The target is an HTH domain-containing protein, with this sequence: MTEVTDLAAQVGDRDPRVGLRAVAALRRLLEQLEAVQVRSARVNGWSWQEIATELGVSRQAVHKKYGR

The starting binder is an antibody Fv: VH: EVQLVQSGAEVKKPGASVKVSCKASGYTFTKYFIHWVRQAPGQGLEWIGGILSGFGIIFYRRKFQGRVTMTADTSTSTVYMELSSLRSEDTAVYYCARSLGFPTFGMAYWGQGTLVTVSS VL: DVQVTQSPSSLSASVGDRVTITCRSSQSLQDSEGKIYLSWYLHKPGKAPQLLIYEASKRASGVPDRFSGSGSGTDFTLTISSLQPEDFATYYCQQTWALPFTFGQGTKVEIK

This is the structural model for those sequences.
């Protein structure tokens, strides 16, 4: 089973410097994972609308970020 | 210095399971994907999957889904790959590897490999 | 799946030769910021693979400058400017654009 990480624990740290750095690191990670999954969905024939639906954002936002 | 040290060679019968370990050192274990790659005799390299222990994020190649389990122990900085329902075609050298940066970068650091032989 | 196909599958060469290996992807591996998700590896029997090139053209730490990578979009090349005895090995390209990450079939470089 996967254990909770330093990064996840640091998000809830009482010191906001620690917490904010952890939040920024998580955002960068999620952006990379999102990109890989969007690209994989496109390789599998998904429309931009189908991707947008799963991400909970507009089709235009997805297409602007990844369609260029 | 980044090091990945794998468990020793295994001989297994068809239908059994094997669990290969990969102990990491020299970096922040929870921040990087560890990937598993294998090479069967006379074949090329094949990506199996990867794990980011920090969040329990796991990718399995579809062909292995249902037979492969990846886990991590952050207290020992060790990842495990377990492959079940072994077949003769699973005979291969199994490598763990860490990406250079975030998960889509090149695999810069490799374990020494673990030979798994499946024979009756 | 994104397929990457290498050419040639094998070649024979002498020490000192210039060697060129190509890798062709079934789709572009370049994002809107220009970053390229293709790596090259060297692999010798009994040893772990070694990263040579990442992001199509960047040499990994400790890799001699006789190794160079080039290309964009779907077409990529690994060049060894002057083959050395230690360079006889199998070379693989790998895409990390999309899941599953896939390797080319390999190019074996043999001594002539």

The site is largely helical. Target L7, L26, L29, L33, V36 and V43 offer a hydrophobic surface, interspersed with polar R28, Q32, R39 and S40. The heavy chain covers the leucines, mostly with phenylalanines, while the light chain meets the stretch from target V36 to V43. Residues are numbered sequentially along each chain, not by an antibody scheme. All structures and outcomes here are computed predictions, untested by experiment.

## Variant 1: an acid in CDR-L1

Under light-chain G34→D, the interface is predicted to become neither stronger nor weaker. Neither glycine nor aspartate keeps a lasting contact with the target, so the new charge has no steady partner. Heavy-chain F102 loses target R28 and light-chain A98 loses target R39, at no evident cost. The starting design remains the running best.

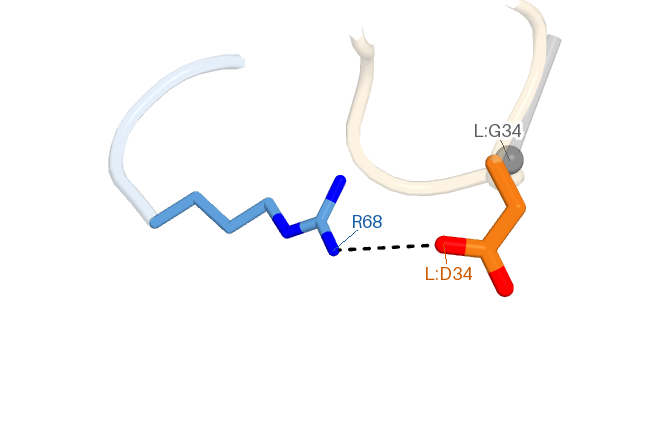
Light-chain G34→D is shown near target R68, with the old residue in gray, the new in orange and the target in blue. In every panel, a dashed line is a polar contact in that particular model; the text counts only contacts that most of the models share.

## Variant 2: asparagines in CDR-H2

Heavy-chain S53→N with I57→N seems to hurt predicted binding. The serine grazes target E3 and the isoleucine grazes target L33, whereas neither asparagine holds a contact. Heavy-chain F33 and F55 also lose target L33 and L7, respectively, and light-chain Y37 loses target R39. Residues with little contact of their own may still help position their neighbors. Neither mutation is kept.

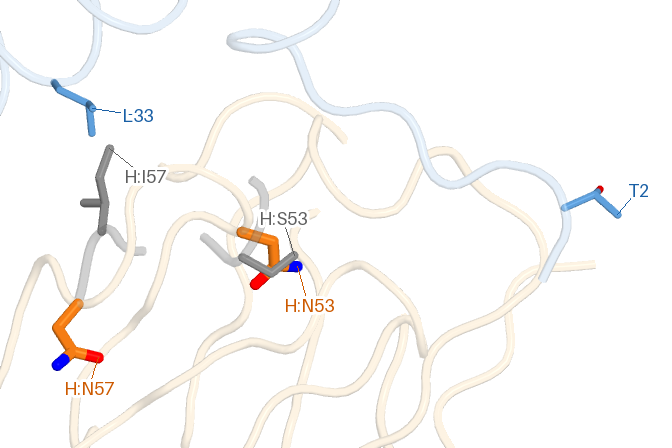
Heavy-chain S53→N and I57→N are shown with target T2 and L33.

## Variant 3: charges in CDR-H1 and CDR-L1

Under heavy-chain K31→R with light-chain Q30→E and S32→K, the computed affinity moves upward. All three positions start with little or no contact. Now heavy-chain R31 hydrogen-bonds to target Q10, and the backbone of light-chain E30 bonds to target R68. Light-chain K32 reaches the backbone of target K64 and G67, where carbonyl oxygens are natural partners for a lysine amine.

Light-chain F101 also gains target V36, and heavy-chain F102 trades target R28 for L33. The broader grip plausibly explains the gain, though no single mutation can be credited. This variant becomes the running best.

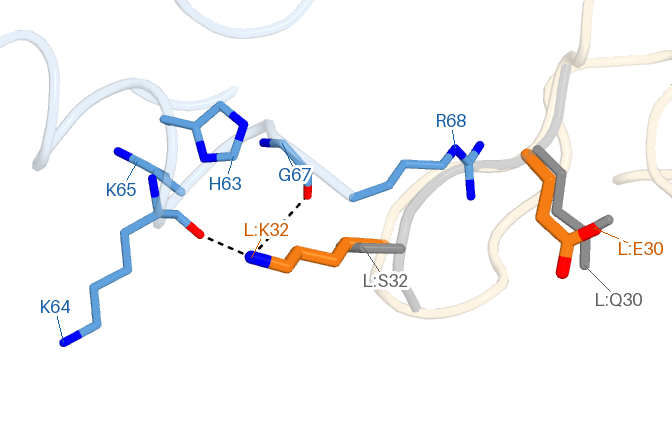
Light-chain S32→K and Q30→E are shown with target K64, K65, G67 and R68.

## Variant 4: light-chain 34 in a new setting

On this prediction, light-chain G34→D would make binding about the same as in the running best. Even with the loop now engaging the target's C-terminus, neither residue at this position finds a stable partner. The glycine stays.

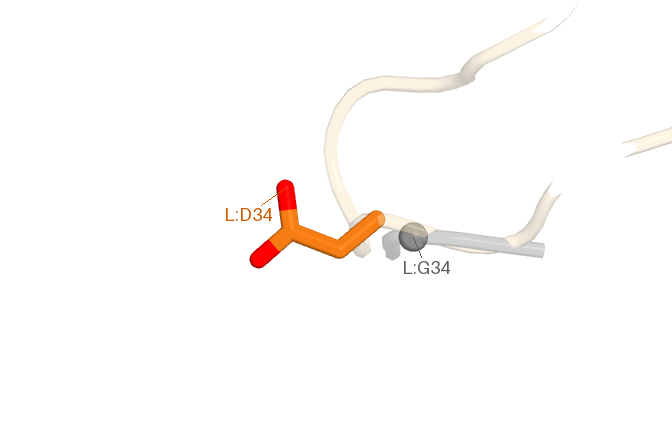
Light-chain G34→D is shown, with no target residue close enough to draw.

## Variant 5: a ring in CDR-H1

Heavy-chain R31→Y probably gives a better binder, as modelled. The arginine's hydrogen bond to target Q10 gives way to a tyrosine lying against target V4 and L7. CDR-H3 adjusts too: heavy-chain F102 leaves target Q32 and L33 for A25, and heavy-chain P103 gains target R28 and L29.

Because this mutation comes alone, the gain belongs to it. Covering nonpolar side chains with a ring is likely worth more here than a hydrogen bond that water could also supply. The tyrosine joins the running best.

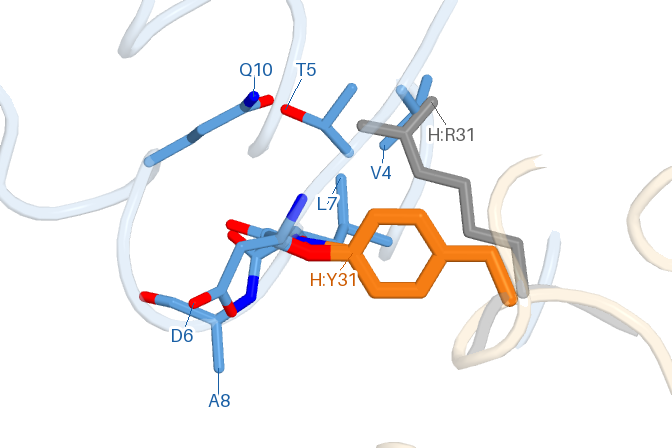
Heavy-chain R31→Y is shown with target residues including V4, L7 and Q10.

## Variant 6: an acid in CDR-L3

Swapping in light-chain W97→D is expected to leave a much weaker binder. The tryptophan rests against target R39 and hydrogen-bonds to it through its own backbone. Aspartate might seem a good match for arginine, but this variant cannot be placed reliably on the target, so its contacts are unknown. A broad ring may suit this arginine better than a short, charged group. The tryptophan stays.

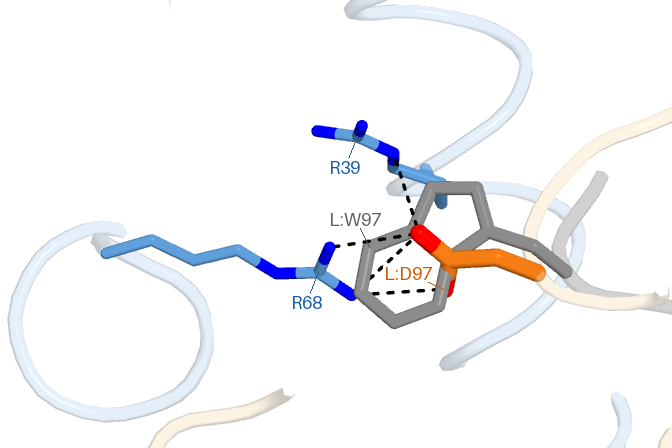
Light-chain W97→D is shown with target R39 and R68.

## Variant 7: redistributing aromatic residues

Under heavy-chain F59→Q with light-chain Y37→D and A98→Y, the modelled interface becomes far weaker. In the running best, the phenylalanine covers target L33, the tyrosine leans on target R39, and the alanine sits against target R39 and S40. The variant has no dependable bound arrangement. Removing two rings and crowding a small position could each contribute, but their effects cannot be separated here. All three mutations are dropped.

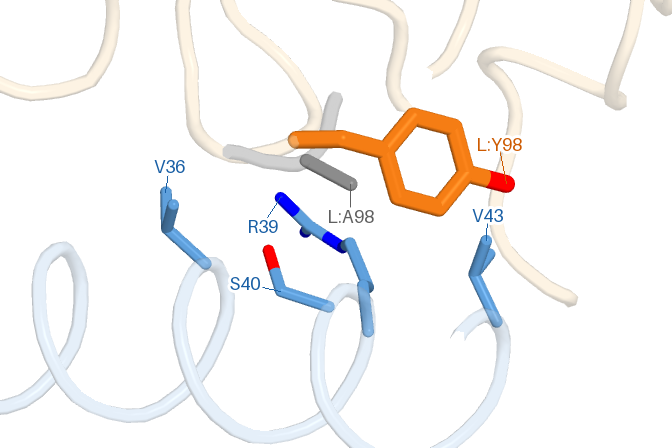
Light-chain A98→Y is shown with target V36, R39, S40 and V43.

## Variant 8: light-chain 98 alone

Light-chain A98→F seems to hurt predicted binding severely. The alanine's methyl group fits against the target helix at R39 and S40, and with phenylalanine no trustworthy placement emerges. There is probably no room for a ring, which would also fit the result with tyrosine in variant 7. The alanine stays.

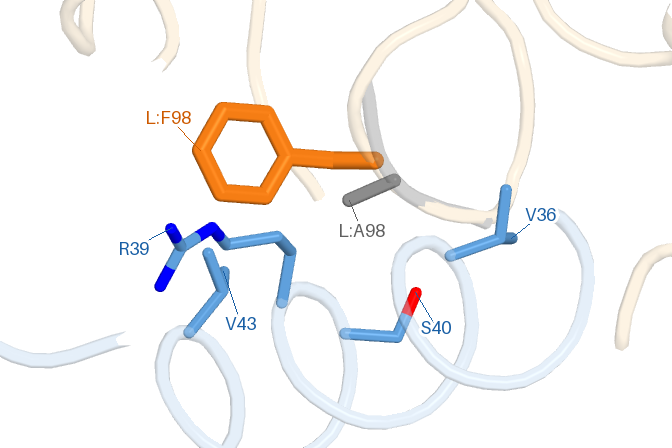
Light-chain A98→F is shown with target V36, R39, S40 and V43.

## Variant 9: polar residues in CDR-L1

Under light-chain S28→D and Y37→Q, the predicted affinity moves sharply downward. The aspartate forms a salt bridge with target R68, where serine has no lasting contact, but glutamine gives up the tyrosine's hold on target R39. Light-chain K32 also loses its bond to target K64, and light-chain A98 loses target S40.

Both variants that replace this tyrosine fare badly, suggesting that its ring matters, although neither isolates it. The running best is unchanged.

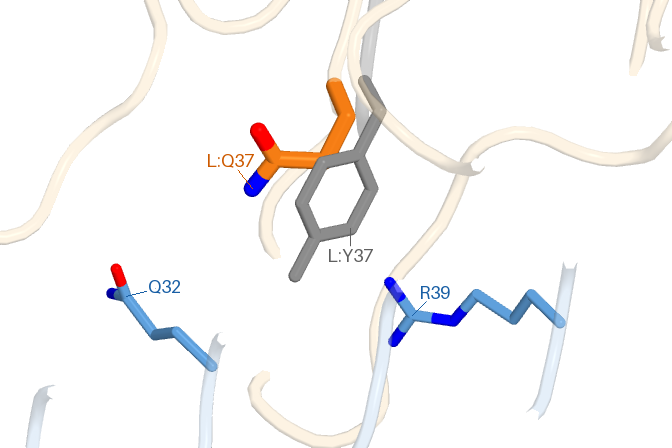
Light-chain Y37→Q is shown with target Q32 and R39.

## Variant 10: exchanging rings and charges

On this prediction, heavy-chain Y31→K with light-chain K32→F and G34→D would make binding much weaker. The new lysine abandons target V4 and L7, and CDR-H3 loses contacts with target A25, R28 and L29. Light-chain F32 lies against target K65 and Y66 but cannot donate the hydrogen bond to target K64.

Light-chain D34 now forms a salt bridge with target R68, which apparently cannot repay these losses. None of the mutations is carried forward.

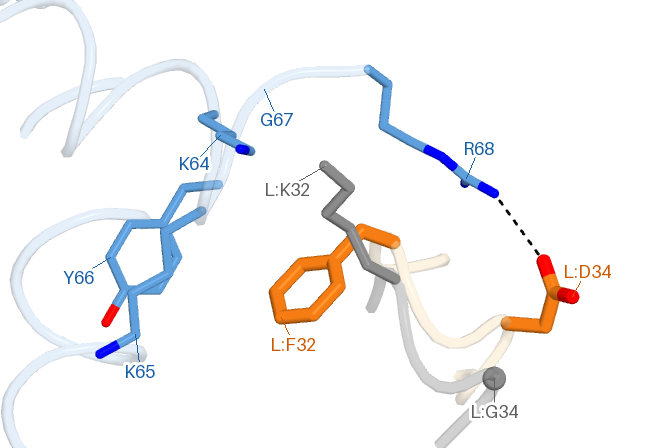
Light-chain K32→F and G34→D are shown with target K64 through R68.

## Variant 11: two reversions and an acid in CDR-H3

Heavy-chain Y31→K and P103→D with light-chain E30→Q probably make a worse binder, by computation. The proline touches target R28, L29 and Q32. Its replacement makes a salt bridge to target R28 and a backbone hydrogen bond to target Q32. Meanwhile, the lysine only brushes target L7, the glutamine loses the bond to target R68, and light-chain L99 slips off target V36.

Again, new polar contacts seem not to offset lost nonpolar ones, though the reversions obscure the aspartate's own effect. The running best stands.

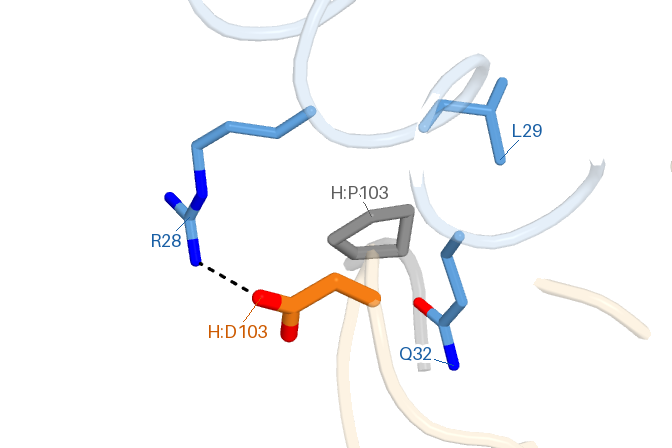
Heavy-chain P103→D is shown with target R28, L29 and Q32.

## Variant 12: changes across three loops

Swapping in heavy-chain T28→S and F59→Y with light-chain F101→V is predicted to leave a weaker binder. The threonine touches target V4 and bonds to its backbone, while serine merely skims target E3. At heavy-chain 59, firm contact with target L33 becomes glancing contact with target L33, V36 and Q37. The shorter light-chain V101 no longer reaches target V36. Each change loosens a contact, so the cost may be shared, and none is kept.

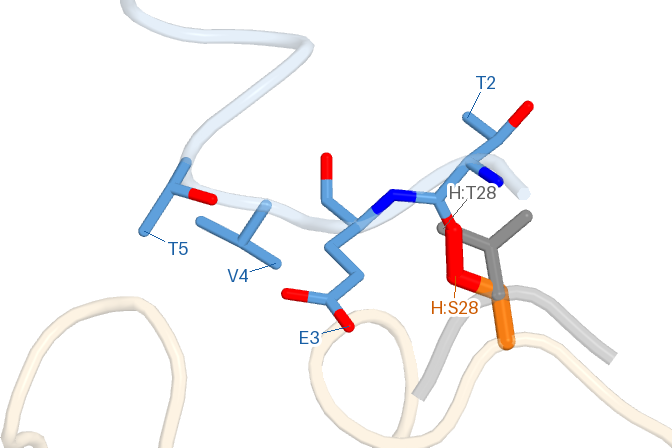
Heavy-chain T28→S is shown with target T2, E3, V4 and T5.

## Variant 13: size and charge

Under heavy-chain P103→F with light-chain K32→E and L99→S, the interface is expected to become far weaker. The phenylalanine keeps target R28 and L29 and exchanges Q32 for A25, but neighboring heavy-chain F102 loses target L29. The glutamate touches target R68 and cannot replace lysine as a donor to the backbone of target K64.

Serine preserves the backbone bond to target S40 while losing the leucine's contact with target V36. Thinner hydrophobic cover and the missing lysine bond are both plausible causes. The variant is set aside.

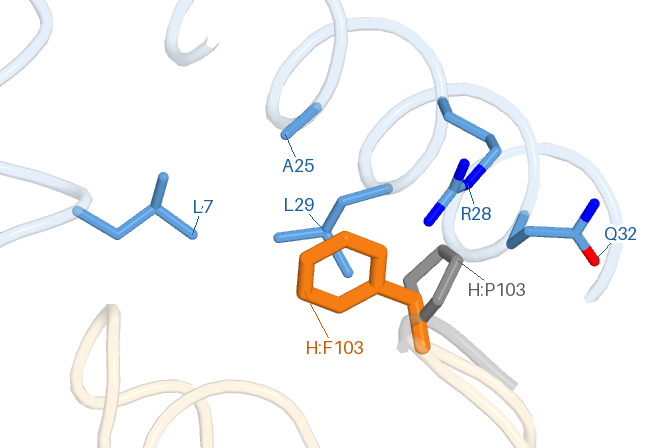
Heavy-chain P103→F is shown with target L7, A25, R28, L29 and Q32.

## Variant 14: a hydroxyl in CDR-L3

Light-chain F101→Y seems to hurt binding in the model. Phenylalanine sits against target V36, whereas tyrosine only grazes it. Heavy-chain F105 also loses that valine, and heavy-chain P103 loses target R28. The added hydroxyl probably disturbs a close-fitting nonpolar cluster shared by the two chains. The phenylalanine stays.

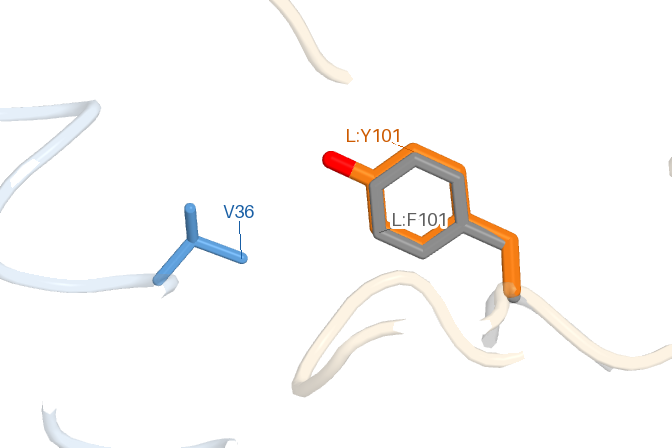
Light-chain F101→Y is shown with target V36.

## Variant 15: methionine in CDR-L3

Under light-chain L99→M, the computed affinity moves downward. Both residues touch target V36 and make a backbone hydrogen bond to target S40, so the contacts do not explain the difference. Branched leucine may fit more snugly or cost less to immobilize than flexible methionine. The leucine is retained.

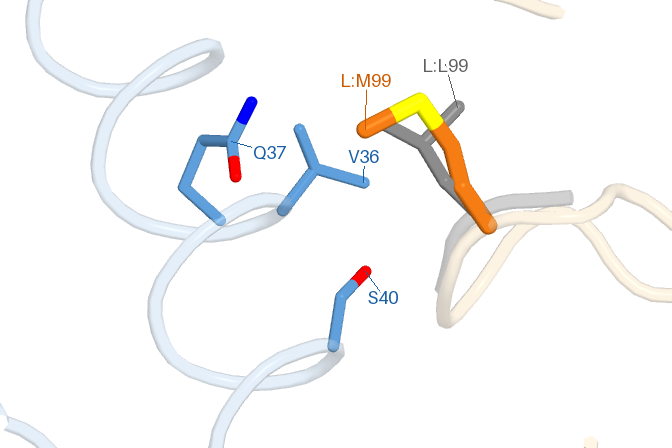
Light-chain L99→M is shown with target V36, Q37 and S40.

## Variant 16: a charge reversal in CDR-L1

On this prediction, light-chain E30→R would make binding essentially no different. The hydrogen bond to target R68 survives, and light-chain W97 gains a contact with that same arginine. The bond comes from the binder's backbone, which probably explains why either charge is tolerated. The running best keeps its glutamate.

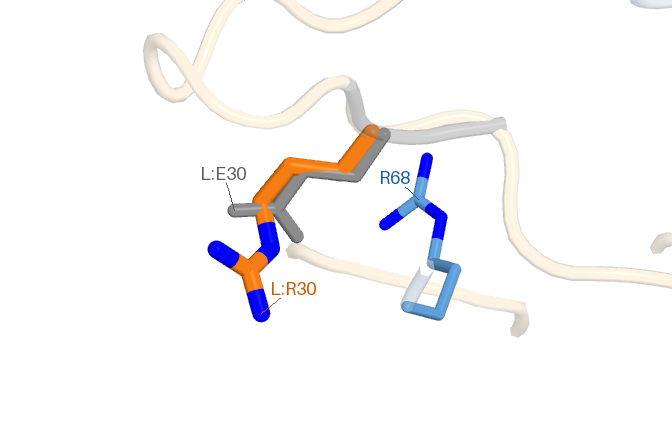
Light-chain E30→R is shown with target R68.

## Variant 17: neighboring positions in CDR-H3

Heavy-chain L100→P with G101→E probably yields a better binder, according to the prediction. Neither position holds a contact with the target before or after, so direct contacts cannot account for the gain. Adding proline and removing glycine both restrict a backbone, and may steady the loop that presents heavy-chain F102, P103 and F105. The pair enters the running best, with the share of each unknown.

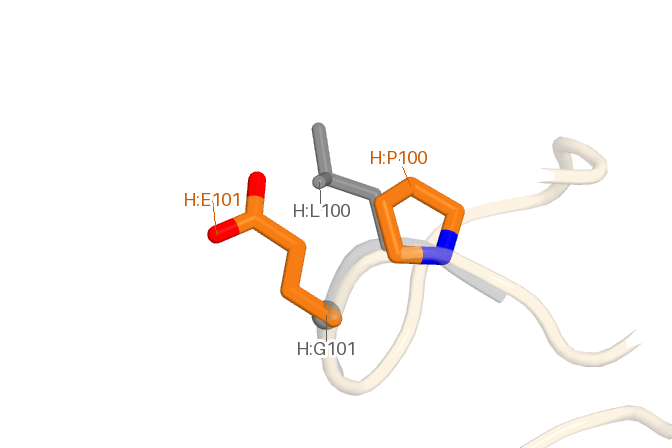
Heavy-chain L100→P and G101→E are shown, with no target residue close enough to draw.

## The resulting design

Variant 17 is the best overall: VH: EVQLVQSGAEVKKPGASVKVSCKASGYTFTYYFIHWVRQAPGQGLEWIGGILSGFGIIFYRRKFQGRVTMTADTSTSTVYMELSSLRSEDTAVYYCARSPEFPTFGMAYWGQGTLVTVSS VL: DVQVTQSPSSLSASVGDRVTITCRSSQSLEDKEGKIYLSWYLHKPGKAPQLLIYEASKRASGVPDRFSGSGSGTDFTLTISSLQPEDFATYYCQQTWALPFTFGQGTKVEIK

It carries heavy-chain K31→Y, L100→P and G101→E, plus light-chain Q30→E and S32→K. It is predicted to bind far better than the starting design, and its interface is modelled with confidence.

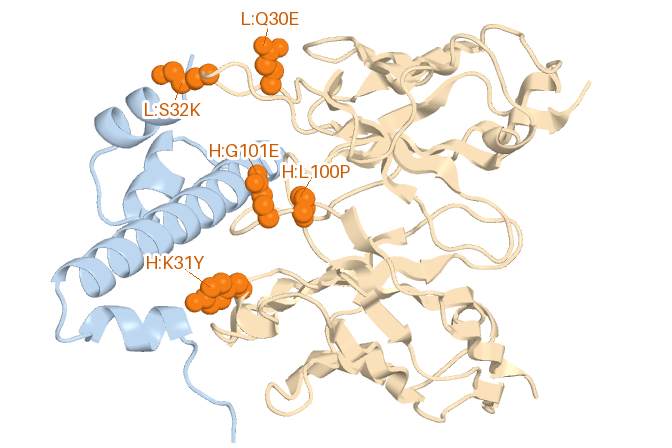
The whole final complex is shown with the target in pale blue, the binder in pale orange and the side chains that differ from the start as orange spheres.

## What this target wants

The predictions favor close nonpolar cover of the target's helices. On the heavy chain, that means an aromatic residue at 31 against target L7, with L52, F55, I57, F59, F102, P103 and F105 spread over the surface around target L29 and L33. They also favor proline and glutamate together at heavy-chain 100 and 101, perhaps for loop shape.

On the light chain, they favor rings at 97 and probably 37 beside target R39, a small residue at 98, and leucine at 99 with phenylalanine at 101 against target V36. Lysine at light-chain 32 appears to suit the backbone near the target's C-terminus, though it is never tested alone. Light-chain 30 accepts either charge, and light-chain 34 accepts glycine or aspartate.

The predictions disfavor a ring at light-chain 98, an acid at light-chain 97, and even conservative substitutions around target V36. They also argue against giving up hydrophobic contacts for charge pairs: every variant that gains a salt bridge to target R28 or R68 loses nonpolar contacts as well, and is predicted to bind more weakly.